An exposed β-strand poses a particular chemical problem: a binder must replace the water around its backbone with well-aimed hydrogen bonds while accommodating the greasy and charged side chains nearby. Here the strand belongs to UPF0235 protein LCC11_36_59 from Verrucomicrobiota, and the binder is a nanobody. Nothing is measured in a lab; every structure and outcome is computed.

Target: MAELNVRVIPNASRDEIVGWHAGALKIKTAVAPESGKANKAICALLAKHLGLPKRAVSVLRGQTNSQKCLLVEGLSEAELRERLGG

Starting nanobody: QVQLQESGGGLVQAGGSLRLSCAASGNIPDIHYFGWYRQAPGKEREFVAGITRRGTNAADSVKGRFTISRDNAKNTVYLQMNSLKPEDTAVYYCAAIDSDDQEAYWGQGTQVTVSS

Predicted complex (target, then binder):
Amino acid sequence: MAELNVRVIPNASRDEIVGWHAGALKIKTAVAPESGKANKAICALLAKHLGLPKRAVSVLRGQTNSQKCLLVEGLSEAELRERLGG
Amino acid sequence: QVQLQESGGGLVQAGGSLRLSCAASGNIPDIHYFGWYRQAPGKEREFVAGITRRGTNAADSVKGRFTISRDNAKNTVYLQMNSLKPEDTAVYYCAAIDSDDQEAYWGQGTQVTVSS
């Protein structure tokens, strides 16, 4: 399992994994910044992108913050970096 | 809603041992992940050890010294800490992730202090 730092930009026109910036993965979401719905949308987007089950991605810290730490199950730190474009 | 309560922290001499416990209570239908984290003053919270149905994982700095285990009947996770060093001094936090929420719940932390 691995940890992933992300920065979330809400109220975007669509959901999108933008890319790396300053050690965090920048993610856009069309979902309003209501914590539970946006967090589930971001976790689902990443799980799909990584080819993992929906429940493999969870919010570890920053549940109400644009800067979040996610837990990714089923990949090592090295595997996660490889799949996200290191 | 999950509530977590850590216990077992305290003061111990270098080379000693402690066993931390974290009991989950409240409305807890299925917890798929328990983790131990620690935070020393002025540092970020860091991973120590985690347990899922697939097994356990530990940070390199504690491998061979710390062991995570779980009692599913009690919804309790443990951290056995052996061969403690002064650099292990931190507040230790328990985290749990419910299968349905995909968000971590955190305990309030327990202080571990290792004297030289």
């Amino acid at each position: 399992m691995a940890e992933l730092n992300v920065r979330v930009i809400p109220n975007a026109s669509r959901d999108e994994i933008v890319g790396w910036h300053a050690g965090a993965l920048k993610i856009k979401t069309a979902v309003a910044p209501e914590s539970g719905k946006a967090n589930k949308a971001i976790c689902a987007l990443l799980a799909k992108h990584l080819g993992l089950p929906k429940r493999a991605v969870s919010v570890l810290r920053g549940q109400t913050n644009s800067q979040k730490c996610l837990l990714v199950e089923g990949l090592s730190e090295a595997e996660l970096r490889e799949r996200l474009g290191g | 809603q999950v509530q977590l309560q850590e216990s077992g922290g305290g003061l111990v001499q270098a080379g000693g041992s402690l066993r931390l416990s974290c009991a989950a209570s409240g409305n807890i239908p299925d917890i798929h992940y328990f983790g131990w984290y620690r935070q020393a003053p002025g540092k970020e919270r860091e991973f120590v050890a985690g347990i899922t149905r697939r097994g356990t994982n530990a940070a390199d700095s504690v491998k061979g010294r710390f062991t995570i285990s779980r009692d599913n009947a009690k919804n309790t996770v443990y951290l056995q800490m052996n061969s403690l060093k002064p650099e292990d001094t931190a507040v230790y936090y328990c985290a749990a992730i419910d299968s349905d929420d995909q968000e971590a719940y955190w305990g309030q932390g327990t202080q571990v202090t290792v004297s030289s």

Numbering runs sequentially along each chain, not by an antibody scheme. The nanobody's CDR3 loop lies along the target's V57–R61 strand. All mutations are in the binder, each made on the current lead, initially the starting design.

Should Q102E bind worse than the current lead? Result: yes, far worse by prediction. In CDR3, Q102 hydrogen-bonds to the backbone of target K54 and V57, rests against S58 and pairs its own backbone with V59. The variant has no reliable docking, probably because glutamate cannot donate hydrogen bonds to backbone carbonyls as an amide does.

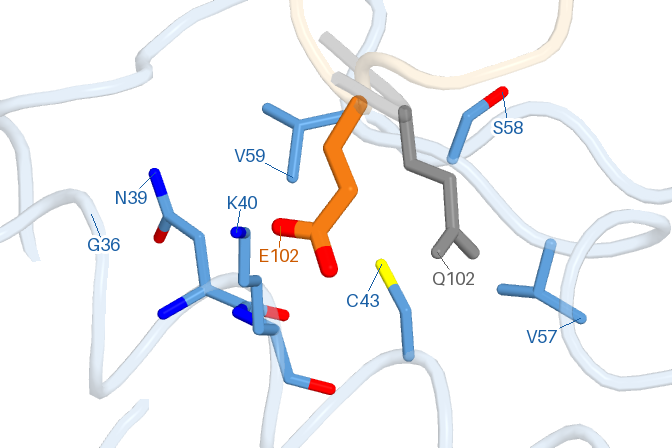
Q102E near target V57, S58 and V59, with the old side chain gray, the new one orange and target residues blue. Only one of the repeated predictions is pictured each time, with dashes for its possible hydrogen bonds; the description keeps to bonds found in a majority of the models.

Could R54K/D100S/A104I tighten the hold? Result: no, the predicted hold is much looser. Binder R54 (CDR2) has no stable contact, and D100 (CDR3) only grazes target K40. A104 (CDR3), however, pairs with the target's V59 backbone, touches L60 and hydrogen-bonds through its backbone to Q63. Isoleucine may crowd this pairing, though any of the three mutations could contribute.

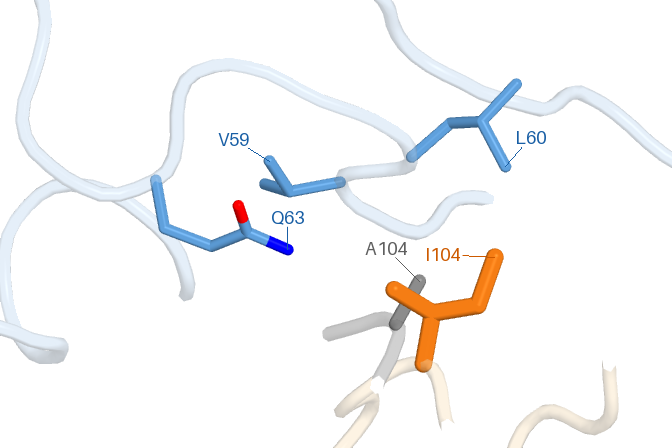
A104I beside target V59, L60 and Q63.

Claim: H32F/T52I/E103D is a better binder than the current lead. Agree or disagree? Result: disagree; it is expected to bind far worse. H32 (CDR1) hydrogen-bonds to target E73, which T52 (CDR2) brushes, while E103 (CDR3) hydrogen-bonds to target N39 and touches V59 and Q63. Two nonpolar replacements beside an acid may explain the uncertain docking, but the shorter aspartate could also matter.

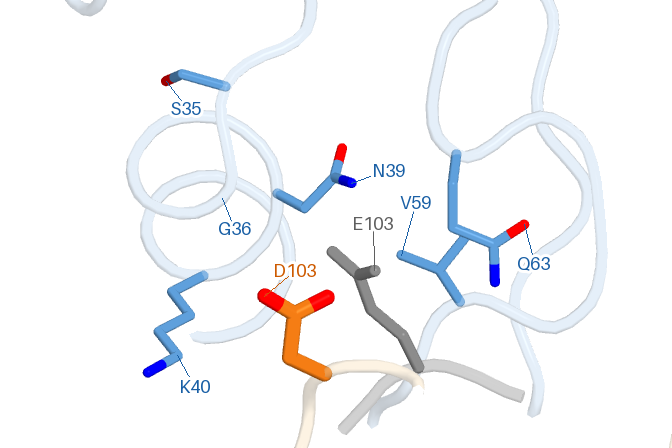
E103D near target N39, V59 and Q63.

How should Y33G rank against the current lead? Result: far below it in predicted binding. Y33 in CDR1 covers target M1 and L71. Glycine removes the ring, and the variant finds no convincing placement, suggesting that this hydrophobic patch needs covering.

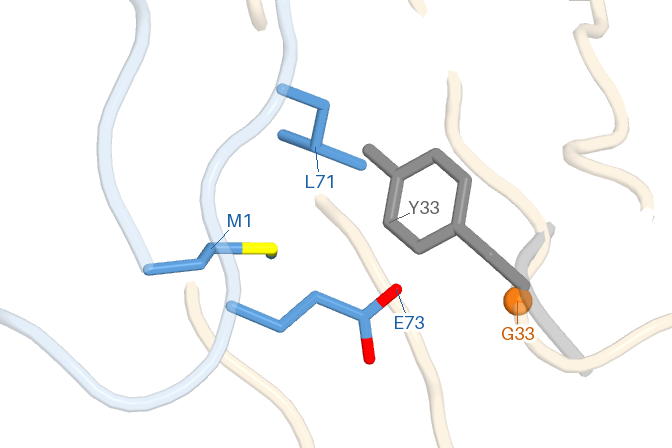
Y33G, overlaid on the earlier pose, with target M1, L71 and E73.

Should Y33E/G50R/D100N weaken binding? Result: yes, the modelled loss is large. Glutamate puts a charge where Y33 meets target M1 and L71, a plausible reason that no clear pose emerges. Yet G50 (CDR2), with no lasting contact, and D100, at the edge of target K40, change too, so the cause is not isolated.

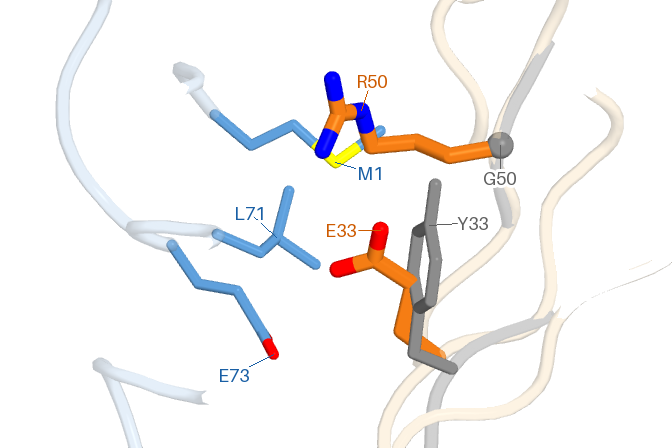
Y33E and G50R, overlaid on the earlier pose, with target M1, L71 and E73.

Could N57W give a tighter hold? Result: yes, a tighter predicted hold, and it becomes the current lead. Binder position 57 in CDR2 lies against target M1 both before and after. Tryptophan's broad ring probably offers methionine more nonpolar surface than asparagine's small amide does.

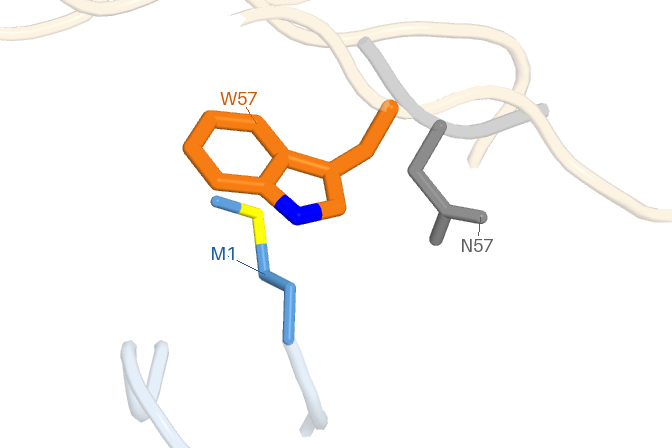
N57W beside target M1.

Claim: D101W improves on the current lead. Agree or disagree? Result: disagree; computed binding is far worse. D101 in CDR3 only skims target K40, so contacts alone do not explain the loss of a dependable pose. Tryptophan may disturb the loop, or an acid near that lysine may matter.

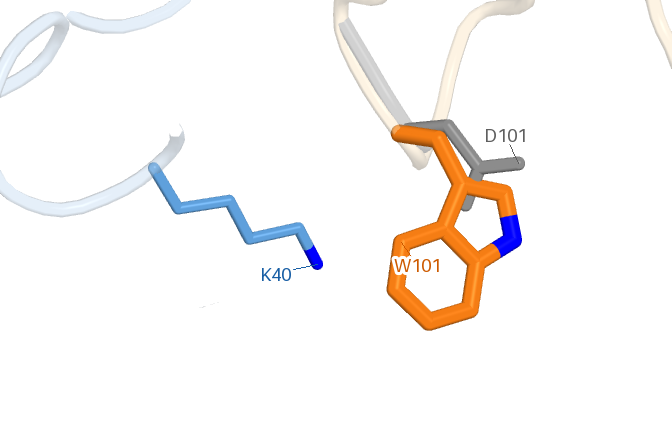
D101W near target K40.

Where should H32K/W57V/A104Y rank? Result: far below the current lead in expected binding. The variant replaces the histidine bonded to target E73, shrinks the ring against target M1 and adds bulk beside target V59 and L60. Lysine might seem suited to E73, but with three mutations and no trustworthy pose, its own effect is unknown.

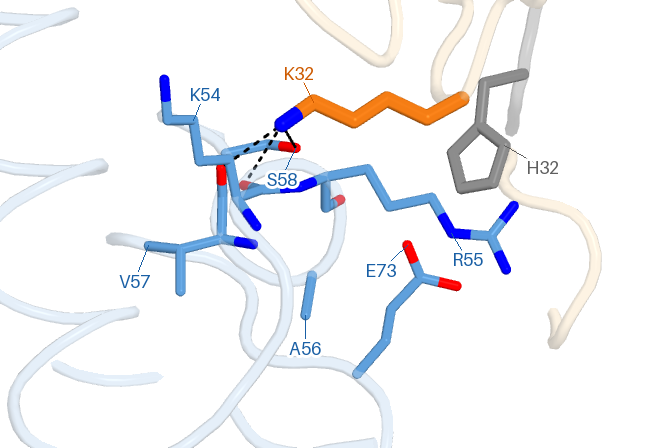
H32K near target R55, S58 and E73.

Should P29S bind worse than the current lead? Result: no, about the same by prediction, and it is not kept. Neither proline nor serine at this CDR1 position steadily touches the target. A salt bridge from binder D100 to target R55 disappears, apparently at little cost.

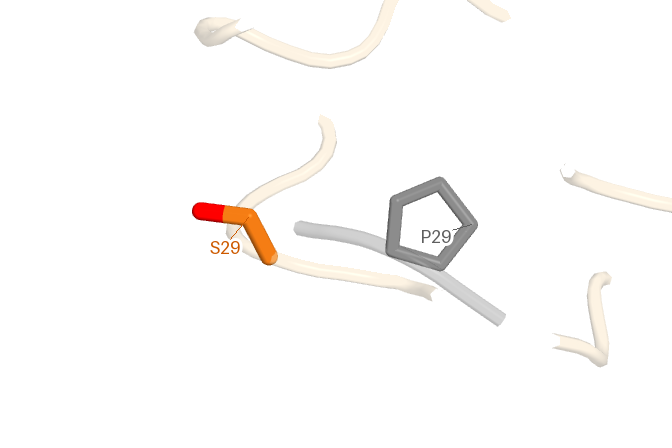
P29S, with no target residue close enough to be drawn.

Could W57Y/I97S/A104G strengthen the grip? Result: no, the modelled grip is much weaker. W57 meets target M1, I97 (CDR3) lies against target S58 and L71, and A104 touches target L60. All three side chains shrink, so lost nonpolar packing may be why the docking becomes uncertain; glycine could also loosen the paired strand.

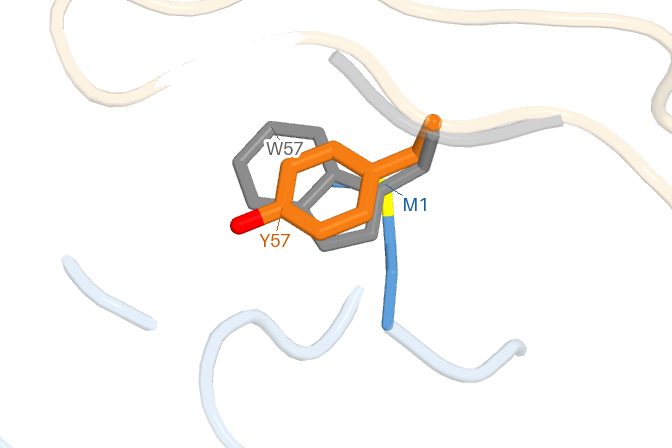
W57Y, overlaid on the earlier pose, beside target M1.

Claim: Y33S/D101G/A104D binds better. Agree or disagree? Result: disagree; it is predicted to bind far worse. The variant strips the ring from target M1 and L71, removes an acid near K40 and introduces a charge beside L60. Any of these could account for its lack of a settled pose.

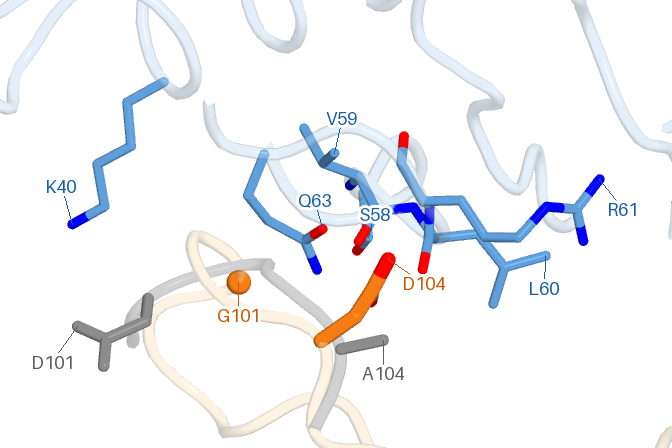
A104D and D101G, overlaid on the earlier pose, with target K40, V59, L60 and Q63.

How should A104M rank? Result: far below the current lead in computed binding. This mutation alone leaves no credible pose, although methionine is flexible and hydrophobic. Backbone pairing with target V59 probably leaves little room beside L60. The glycine variant also fares badly, albeit with other mutations, so smaller is not evidently safer.

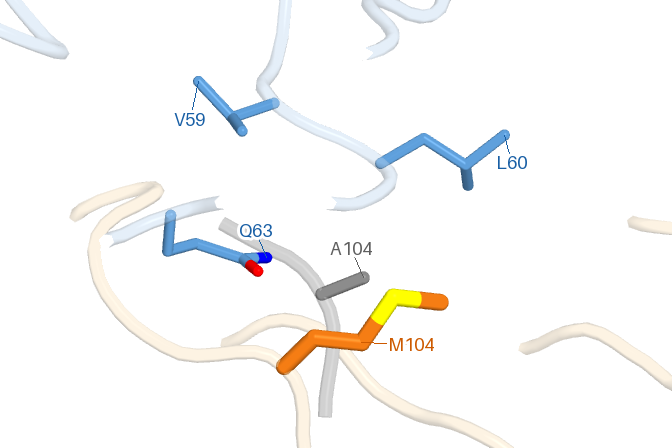
A104M beside target V59, L60 and Q63.

Should S99G bind worse? Result: no, predicted binding is about level, and the current lead stays. Serine and glycine at this CDR3 position both just brush target R55, so the hydroxyl seems dispensable.

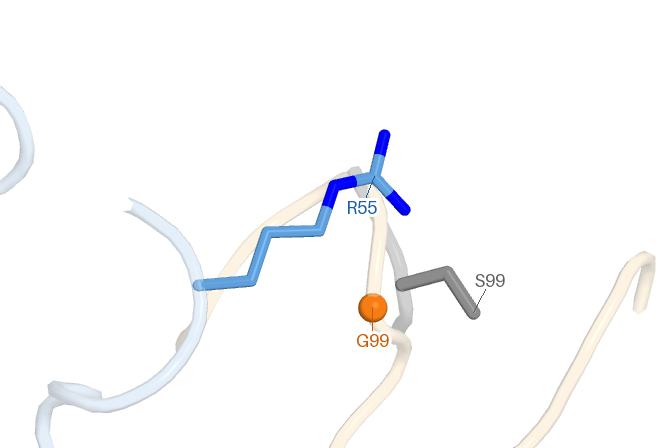
S99G near target R55.

Could S99G/D101E/E103T give a tighter hold? Result: yes, the expected hold is tighter, and all three mutations carry forward. G99 and E101 still only graze target R55 and K40, respectively. T103 keeps contact with target V59 and Q63 but gives up the hydrogen bond to N39. Since S99G alone is neutral, the gain presumably involves the other two, though the contacts do not explain it. Threonine's preference for strands may help.

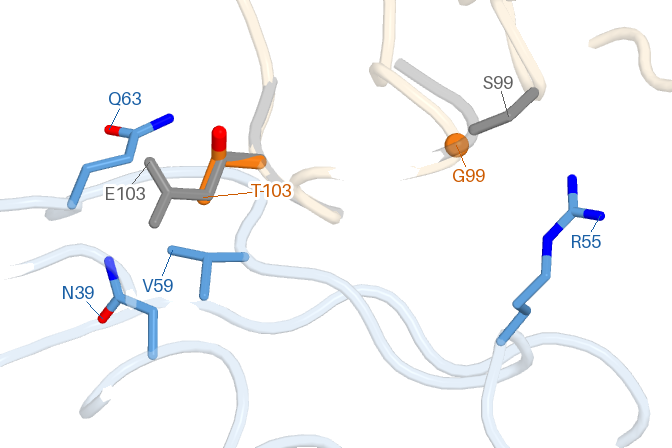
E103T and S99G with target N39, R55, V59 and Q63.

Claim: Y33F/I97T/E101P beats the current lead. Agree or disagree? Result: disagree; modelled binding is far worse, with no assured pose. Phenylalanine keeps a ring for target M1 and L71 but drops the hydroxyl, threonine adds polarity against target S58 and L71, and proline removes the acid near K40 while constraining CDR3. These effects cannot be separated.

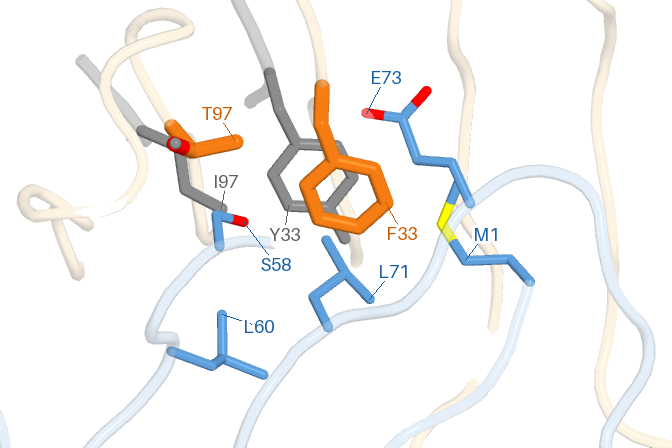
Y33F and I97T near target M1, S58, L60 and L71.

How should H32N/R53G/Q102N rank? Result: above the current lead in predicted binding, and all three are kept. Position 32 trades its hydrogen bond to target E73 for one to the R55 backbone, while position 53 (CDR2) has no stable contact either way. N102 preserves the bonds to the backbone of target K54, V57 and V59, consistent with a need for an amide; it still touches S58 and now meets C43 instead of R55. Salt bridges appear from binder D30 to target R55 and binder E101 to target K40, while T103 loses its packing against target V59 and Q63. No single mutation can take the credit.

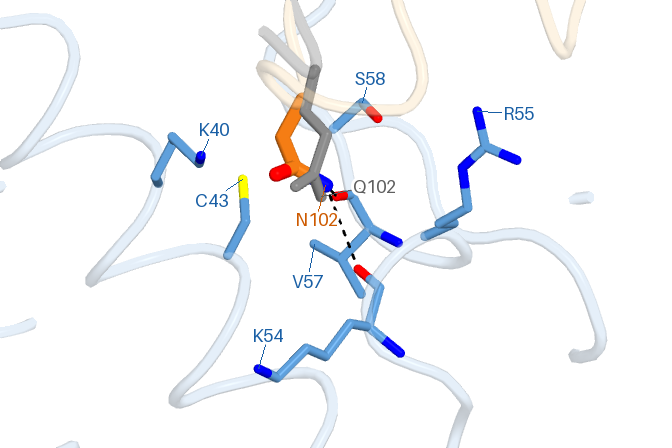
Q102N among target C43, K54, R55, V57 and S58.

This variant is the best overall. It carries H32N/R53G/N57W/S99G/D101E/Q102N/E103T and has a confidently modelled interface, with predicted binding far better than the start.

Final nanobody: QVQLQESGGGLVQAGGSLRLSCAASGNIPDINYFGWYRQAPGKEREFVAGITGRGTWAADSVKGRFTISRDNAKNTVYLQMNSLKPEDTAVYYCAAIDGDENTAYWGQGTQVTVSS

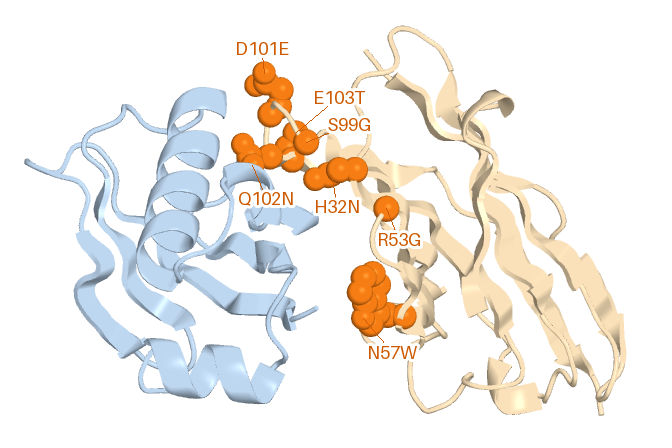
The final complex, target pale blue and binder pale orange, with side chains that differ from the start as orange spheres.

For this target, the predictions favor a CDR3 that pairs with the V59 backbone through binder positions 102 and 104. Position 102 suits an amide able to reach the backbone of target K54 and V57, and position 104 suits alanine. Around that pairing, they favor hydrophobic cover: binder Y33 and W57 over target M1, Y33 and I97 over target L71, and framework Y37 and W106 against target L60.

At the rim, the preferred design matches charges, with binder D30, E101 and R54 facing target R55, K40 and E73, respectively, although these salt bridges are not tested individually. Binder positions 29 and 99 tolerate the small replacements tried. The clearest things to avoid, by prediction, are an acid at binder position 102, a long side chain at 104, tryptophan at 101 and loss of the ring at 33.